The target, a bacterial pyridoxamine 5'-phosphate oxidase N-terminal domain-containing protein: MRLKKPLERLFERERVCRVATAGLRGMPHLVPVCQVVAEGKIYFASGNDGRKALNLAANPRIAVTIDLYSDDWTHVKGVMVQGRARLHASGPRFRKIRALLYRKYPQYPREAALDESDSVVVEVTPTRVFTWGLGEPP

The starting antibody Fv, numbered sequentially along each chain: VH: EVQLQQSGAELVKPGASVKISCKASGYTFTKYLMNWVKQSRGKSLEWIGYILVALGVTNYNQRFKGKATLTVDKSSSTAYIQLNSLTSEDSAVYYCARNLELTPSPLDYWGQGTSVTVSS VL: DIVMTQTTSSLSASLGDRVTISCRASQDLFGFLNWYQQKPDGTVKLLLYYASELQSGVPSRFSGSGSGTDYSLTISNLEPEDIATYYCQQSFDITPTFGGGTKLEIK

The two are predicted to dock like this:
Amino acid sequence: MRLKKPLERLFERERVCRVATAGLRGMPHLVPVCQVVAEGKIYFASGNDGRKALNLAANPRIAVTIDLYSDDWTHVKGVMVQGRARLHASGPRFRKIRALLYRKYPQYPREAALDESDSVVVEVTPTRVFTWGLGEPP
Amino acid sequence: EVQLQQSGAELVKPGASVKISCKASGYTFTKYLMNWVKQSRGKSLEWIGYILVALGVTNYNQRFKGKATLTVDKSSSTAYIQLNSLTSEDSAVYYCARNLELTPSPLDYWGQGTSVTVSS
Amino acid sequence: DIVMTQTTSSLSASLGDRVTISCRASQDLFGFLNWYQQKPDGTVKLLLYYASELQSGVPSRFSGSGSGTDYSLTISNLEPEDIATYYCQQSFDITPTFGGGTKLEIK
């Protein structure tokens, strides 16, 4: 499944989303990531020995959320995407997404350069999408 | 070039155990999962499980829990499957196979297979 | 477990023919469907992955298509080395499963 255009724009505009992963034993790990969107899929980078990468190496199920909080609670908004992950350690997809991340976050090449020796690109294929407060279907 | 070289054919008696090796070369052994697949004569392929080589973490098909034990020796880049309490239903060809990606994924390189025959 | 069905267990075709092998899943795979070739000597190779991606070194006469629960492998211009059994396999679930195989014979 591919994200619809309004949701692609939301994930591209927002600076951070939160990703939930779990290994085979099921303990959740939930952390913020810097994301980009391409071809209706969500991408982010991870250290190849980080908890989320280790979790996904054993269990490729993932959930991703963005919330748009408002003190007027009739205007709270958000999205939760459930998906299936792939890990790219090298090759054209790794390089393409690295370029997109570097364009969105100029901090990456200076402060946390993504290298095939220590990094992976996570590709999230959406399987279910839930929204609240957005007014558009997923 | 990626190669997976398996140990030779085994003829064993019921109730015994067997341990099959799979020597990996041509890639960084610890970056990938190693899978094992069973094929009984005239039947389809059946996934047994994998081992995440870096951590020794295993995931088994429920049908093979208690039957198969997956291990690795990182220093020799070798994966192993041990099959216990063998019966005639365990007679099959056993393959090791590497994941294409660092997640459960397509199996891009396969060993040549190891025939196990459990005689009565 | 996700059940993979290849209703055609064997096919016979002539050199140069176009052959299509079908595979059906018991649930949506979201494109996480792969194809393997097993030669008569037992050698297994990955042909196509994620429905339509061609593995390195595989001739372009092999192609894949499909989505959801229905997938197919097409071999155009059948050659003698294509004598093999072809298996589909889902890699969507944490427990991957294979179809029953389709044996291809050349007349």

The site spans target Ala57 and Ala58 in a helix, the loop beyond them, and a strand carrying Arg84, Arg86 and Leu87. Heavy CDR-H2 meets the helix, while CDR-H3 and the light chain meet the strand. Every structure and binding outcome here is computed, and none is an experimental finding.

## Trial 1

Is binding better with isoleucine in place of heavy Leu52 and tryptophan in place of light Phe30?

Prediction: no, it is far worse. Leu52 rests on target Ala57, and Phe30 on target Met1 and Thr127. The variant cannot be placed reliably, so altered branching or a larger ring are only possible explanations. The starting design remains the baseline.

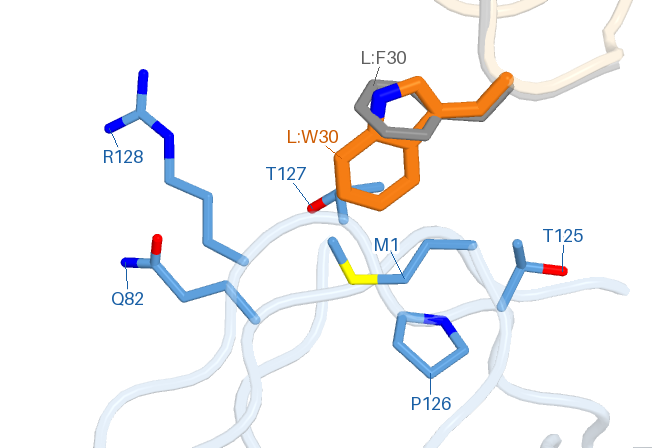
Tryptophan in place of light Phe30, overlaid on the earlier pose near target Met1 and Thr127, with the old side chain gray, the new orange and target residues blue. Dashes in these pictures mark polar contacts in a single prediction; the discussion ignores those that don't recur across predictions.

## Trial 2

Should we expect a boost from asparagine in place of heavy Tyr50, methionine in place of light Phe32 and valine in place of light Tyr50?

Prediction: no, expect a steep decline. Heavy Tyr50 hydrogen-bonds to the target's Ala58 backbone, and both light rings lie against target Arg86. No dependable pose emerges, plausibly because flat rings suit arginine's flat tip. The baseline stands.

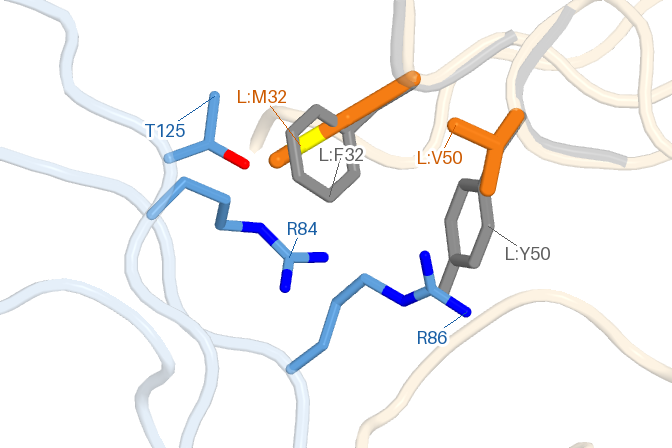
Methionine and valine in place of light Phe32 and Tyr50, overlaid on the earlier pose near target Arg84 and Arg86.

## Trial 3

How would aspartate in place of heavy Gly56 and leucine in place of light Ile94 change the interaction?

Prediction: they would strengthen it. Ile94 only grazes the target, whereas leucine, branching farther from the backbone, settles against target Asn59 and Arg61. Heavy 56 makes no lasting contact either way, though an indirect effect is possible. Both edits enter the baseline.

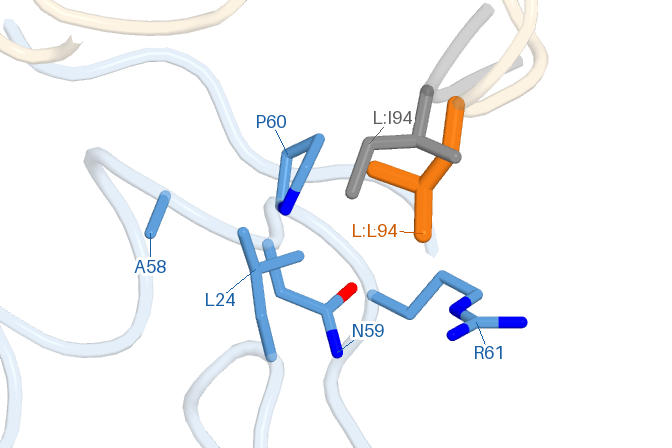
Leucine in place of light Ile94, near target Asn59 and Arg61.

## Trial 4

Is binding better with phenylalanine in place of heavy Leu52, glutamate in place of heavy Leu55 and serine in place of heavy Thr103?

Prediction: better, yes. Both leucines only skim the target in this baseline. Phe52 covers target Leu54, Ala57 and Ala58, while Glu55 forms a salt bridge with target Arg51 and a backbone hydrogen bond to Arg25. These gains probably outweigh Ser103 giving up threonine's packing against target Leu87. All three carry forward.

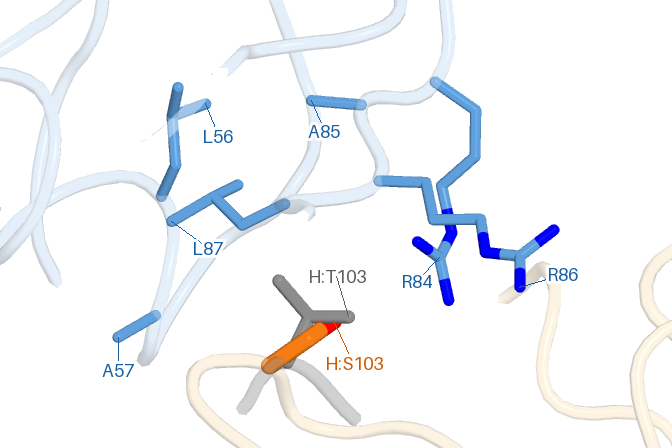
Serine in place of heavy Thr103, near target Ala57 and Leu87.

## Trial 5

Should we expect a boost from tryptophan in place of heavy Tyr50 and tyrosine in place of heavy Ser103?

Prediction: no, expect a large drop. Tryptophan lacks the hydroxyl that probably bonds Tyr50 to target Ala58, and tyrosine may crowd the helix that Ser103 brushes. With no trustworthy pose, both remain guesses. Neither edit stays.

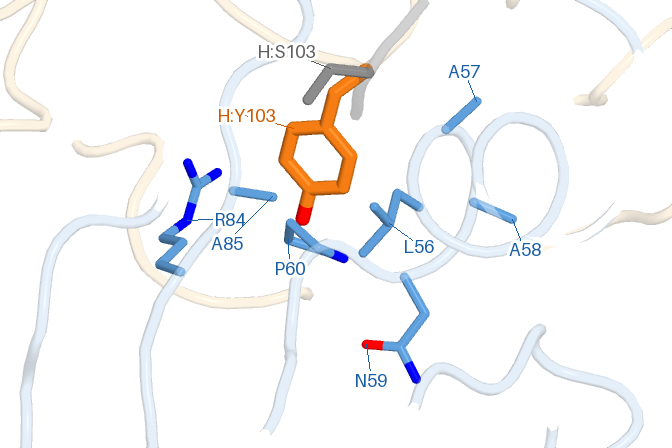
Tyrosine in place of heavy Ser103, near target Leu56 and Ala57.

## Trial 6

How would lysine in place of light Gly31 and threonine in place of light Ser91 affect binding?

Prediction: they would strengthen it. Thr91 keeps serine's backbone hydrogen bond to target Arg84, and light 31 has no stable contact before or after. Elsewhere, light Tyr50 gains a hydrogen bond to target Lys41 and heavy Leu102 reaches target Ala89, though heavy Tyr50 leaves target Leu24. The benefit may be indirect, and both edits join the baseline.

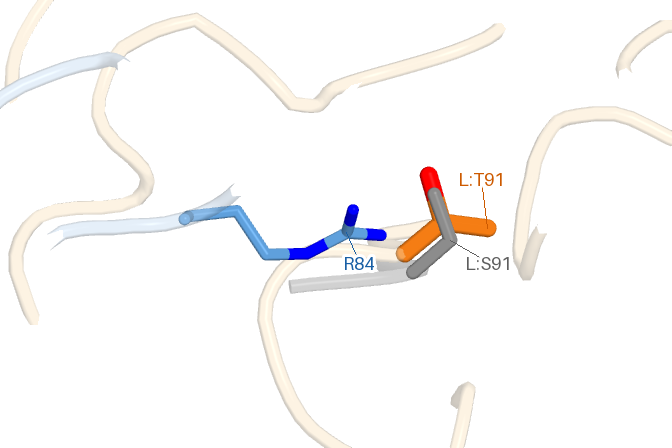
Threonine in place of light Ser91, beside target Arg84.

## Trial 7

Is binding better with isoleucine in place of light Phe92 and threonine in place of light Leu94?

Prediction: no, much worse. Phe92 lies against target Arg84 and Thr127 and bonds to Arg84 through its backbone, while Leu94 covers target Asn59 to Arg61. Neither replacement holds a contact, perhaps for lack of reach. We keep the baseline.

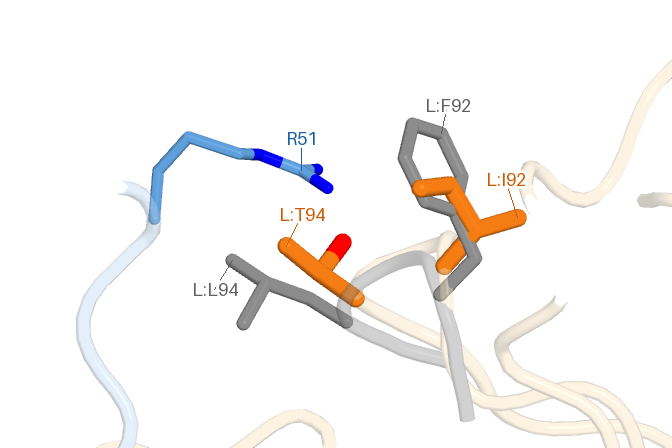
Isoleucine and threonine in place of light Phe92 and Leu94, with the old binder overlaid on the new pose and target Arg51 drawn.

## Trial 8

Should we expect a boost from leucine in place of both heavy Phe52 and heavy Val57, with threonine in place of heavy Ser103?

Prediction: no, expect a sharp decline. Leu52 keeps target Ala58 but loses Leu54 and Ala57, and heavy Leu57 keeps target Arg25 but loses Leu24. Thr103 trades target Ala57 for Leu87. Thinner coverage of the helix is a likely cost, and the edits are dropped.

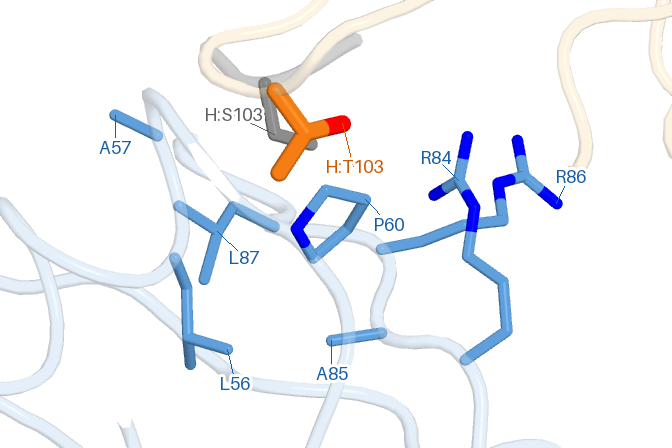
Threonine in place of heavy Ser103, near target Ala57 and Leu87.

## Trial 9

How would lysine in place of heavy Glu55, isoleucine in place of heavy Val57 and isoleucine in place of light Leu94 change the interaction?

Prediction: they would weaken it greatly. Lys55 touches target Asp49 and Leu54 but forfeits the bonds to Arg51 and Arg25, as reversing a charge near arginines might suggest. Heavy Ile57 loses valine's contacts, while light Ile94 trades target Pro60 for Leu24. The baseline holds.

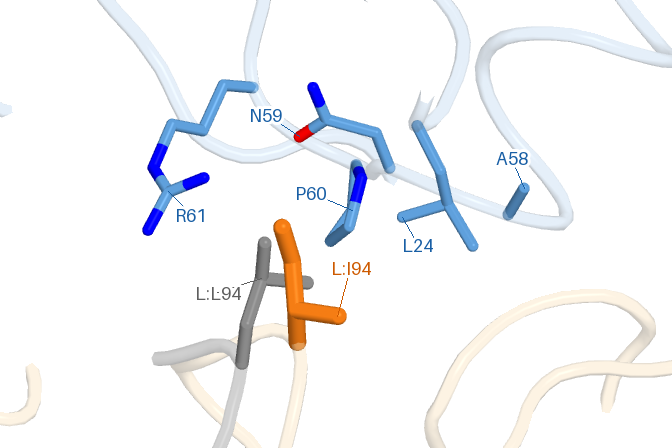
Isoleucine in place of light Leu94, near target Leu24, Asn59 and Arg61.

## Trial 10

Is binding better with arginine in place of heavy Tyr32, glycine in place of heavy Pro106 and threonine in place of light Ala51?

Prediction: yes, it is better. None of these positions touches the target steadily, before or after, and heavy Leu102 and light Phe32 even lose a little packing. The contacts do not explain this result. All three edits enter the baseline.

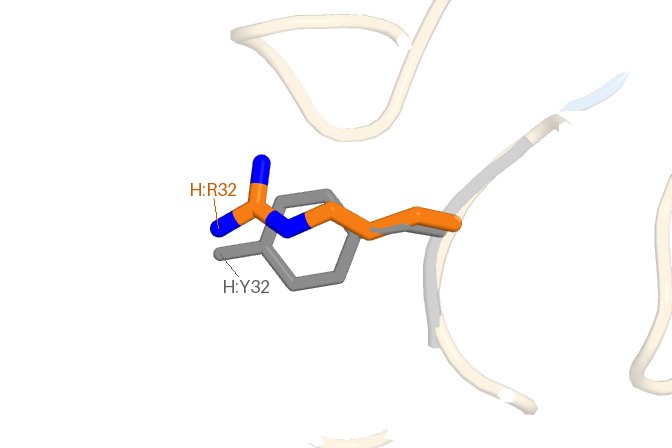
Arginine in place of heavy Tyr32, with no target residue close enough to draw.

## Trial 11

Should we expect a boost from aspartate in place of heavy Leu33, isoleucine in place of heavy Phe52 and tyrosine in place of light Leu94?

Prediction: no, expect a major decline. The variant has no reliable pose. Aspartate brings charge where Leu33 grazes target Ala57 and Ala58, isoleucine removes the ring covering them, and tyrosine may fit poorly against target Asn59 and Arg61. Any could contribute, and none stays.

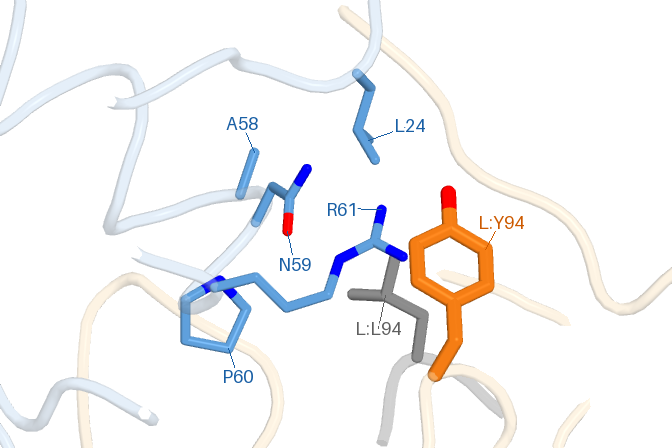
Tyrosine in place of light Leu94, overlaid on the earlier pose near target Asn59 and Arg61.

## Trial 12

How would leucine in place of light Phe30 and tryptophan in place of light Tyr50 affect binding?

Prediction: they would weaken it considerably. Leucine only skims target Met1, Thr125 and Thr127, where phenylalanine sits snugly. Tryptophan still meets target Arg86 but loses the hydrogen bond to Lys41, presumably for want of a hydroxyl. Light Glu53 also loses its salt bridge to that arginine. The baseline stays.

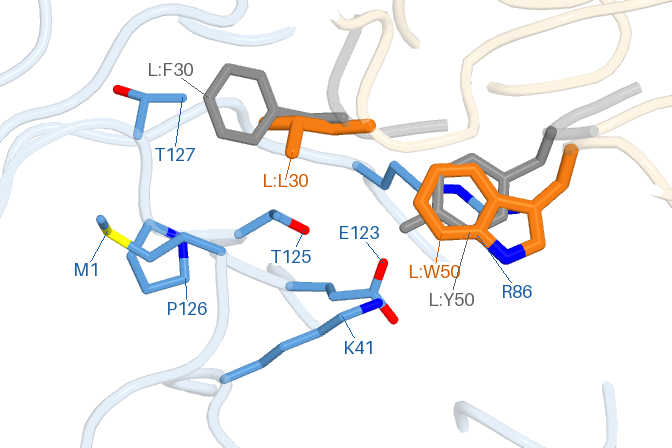
Leucine and tryptophan in place of light Phe30 and Tyr50, near target Met1, Lys41, Arg86 and Thr127.

## Trial 13

Is binding better with methionine in place of heavy Tyr50, tyrosine in place of heavy Glu101 and glutamate in place of light Leu94?

Prediction: no, far worse. Glu94 gains a salt bridge to target Arg61 but leaves Asn59. Met50 trades the hydrogen bond to target Ala58 for packing on Leu24, and Tyr101 trades the salt bridge to target Arg86 for packing on Ala89. The new contacts apparently cannot repay the losses, and the baseline stands.

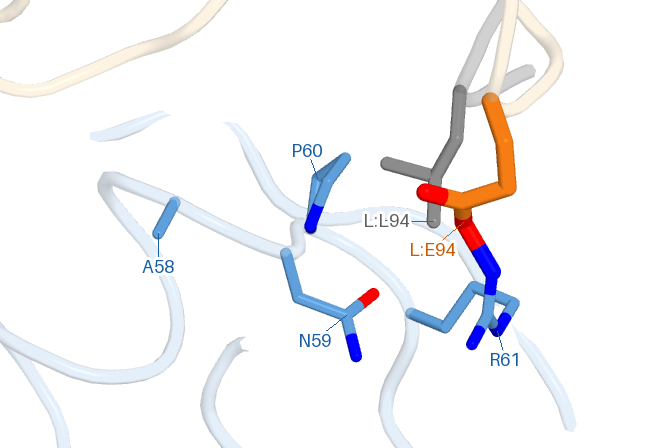
Glutamate in place of light Leu94, near target Asn59 and Arg61.

## Trial 14

Should we expect a boost from leucine in place of heavy Ser103 and tyrosine in place of heavy Pro104?

Prediction: no, expect a large decline. Ser103 now nestles against target Ala57 and Leu87, whereas leucine merely brushes Ala57. Tyr104 still meets target Pro60 but loses proline's backbone bond to Arg84. Heavy Glu101 and light Thr91 lose their bonds to the strand too, suggesting that bulk displaces CDR-H3. Neither edit is kept.

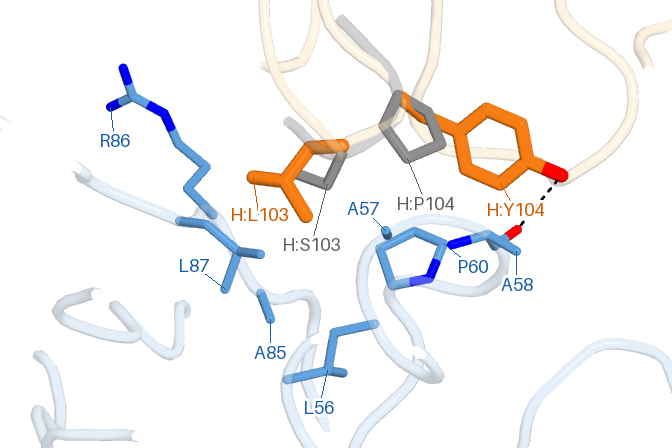
Leucine and tyrosine in place of heavy Ser103 and Pro104, near target Ala57, Pro60 and Leu87.

## Trial 15

How would tyrosine in place of heavy Leu33 and arginine in place of light Phe92 change the interaction?

Prediction: they would weaken it sharply. Tyr33 packs against and hydrogen-bonds to target Ala57 and Ala58, which leucine only grazes, but heavy Phe52 loses Ala58. Arg92 keeps the backbone bond to target Arg84 yet loses the ring's packing there and on Thr127. Like charges may repel, though the edits are not tested separately. Both are dropped.

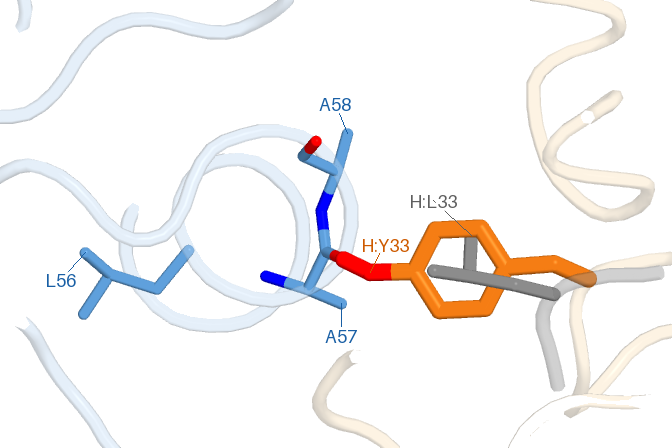
Tyrosine in place of heavy Leu33, near target Ala57 and Ala58.

## What the target wants

The best design combines the edits of trials 3, 4, 6 and 10, and is predicted to bind far better than the start: VH: EVQLQQSGAELVKPGASVKISCKASGYTFTKRLMNWVKQSRGKSLEWIGYIFVAEDVTNYNQRFKGKATLTVDKSSSTAYIQLNSLTSEDSAVYYCARNLELSPSGLDYWGQGTSVTVSS VL: DIVMTQTTSSLSASLGDRVTISCRASQDLFKFLNWYQQKPDGTVKLLLYYTSELQSGVPSRFSGSGSGTDYSLTISNLEPEDIATYYCQQTFDLTPTFGGGTKLEIK

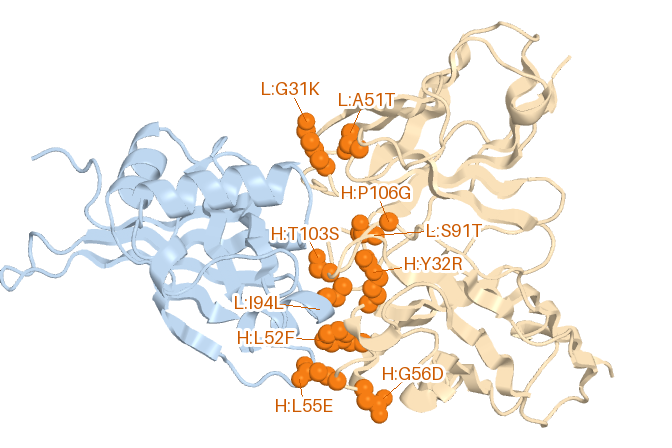
The final complex, with the target pale blue, the binder pale orange and side chains that differ from the start as orange spheres.

Because edits come in groups, each preference is an inference. Around the target's helix, the predictions favor heavy Phe52 covering Leu54, Ala57 and Ala58, heavy Tyr50 bonding to the Ala58 backbone, and an acid at heavy 55 facing Arg51. Heavy Val57 and light Leu94 supply modest hydrophobic side chains for the neighboring target loops.

Along the strands, they favor rings at light 30, 32, 50 and 92, with tyrosine at light 50 to reach target Lys41. Heavy Glu101 and light Glu53 pair with target Arg86, while the backbones of heavy Pro104, light Thr91 and light Phe92 hold target Arg84.

The predictions argue against replacing those rings, adding bulk at heavy 103 and 104, putting positive charge at heavy 55 or light 92, and giving up established contacts to gain a new bond.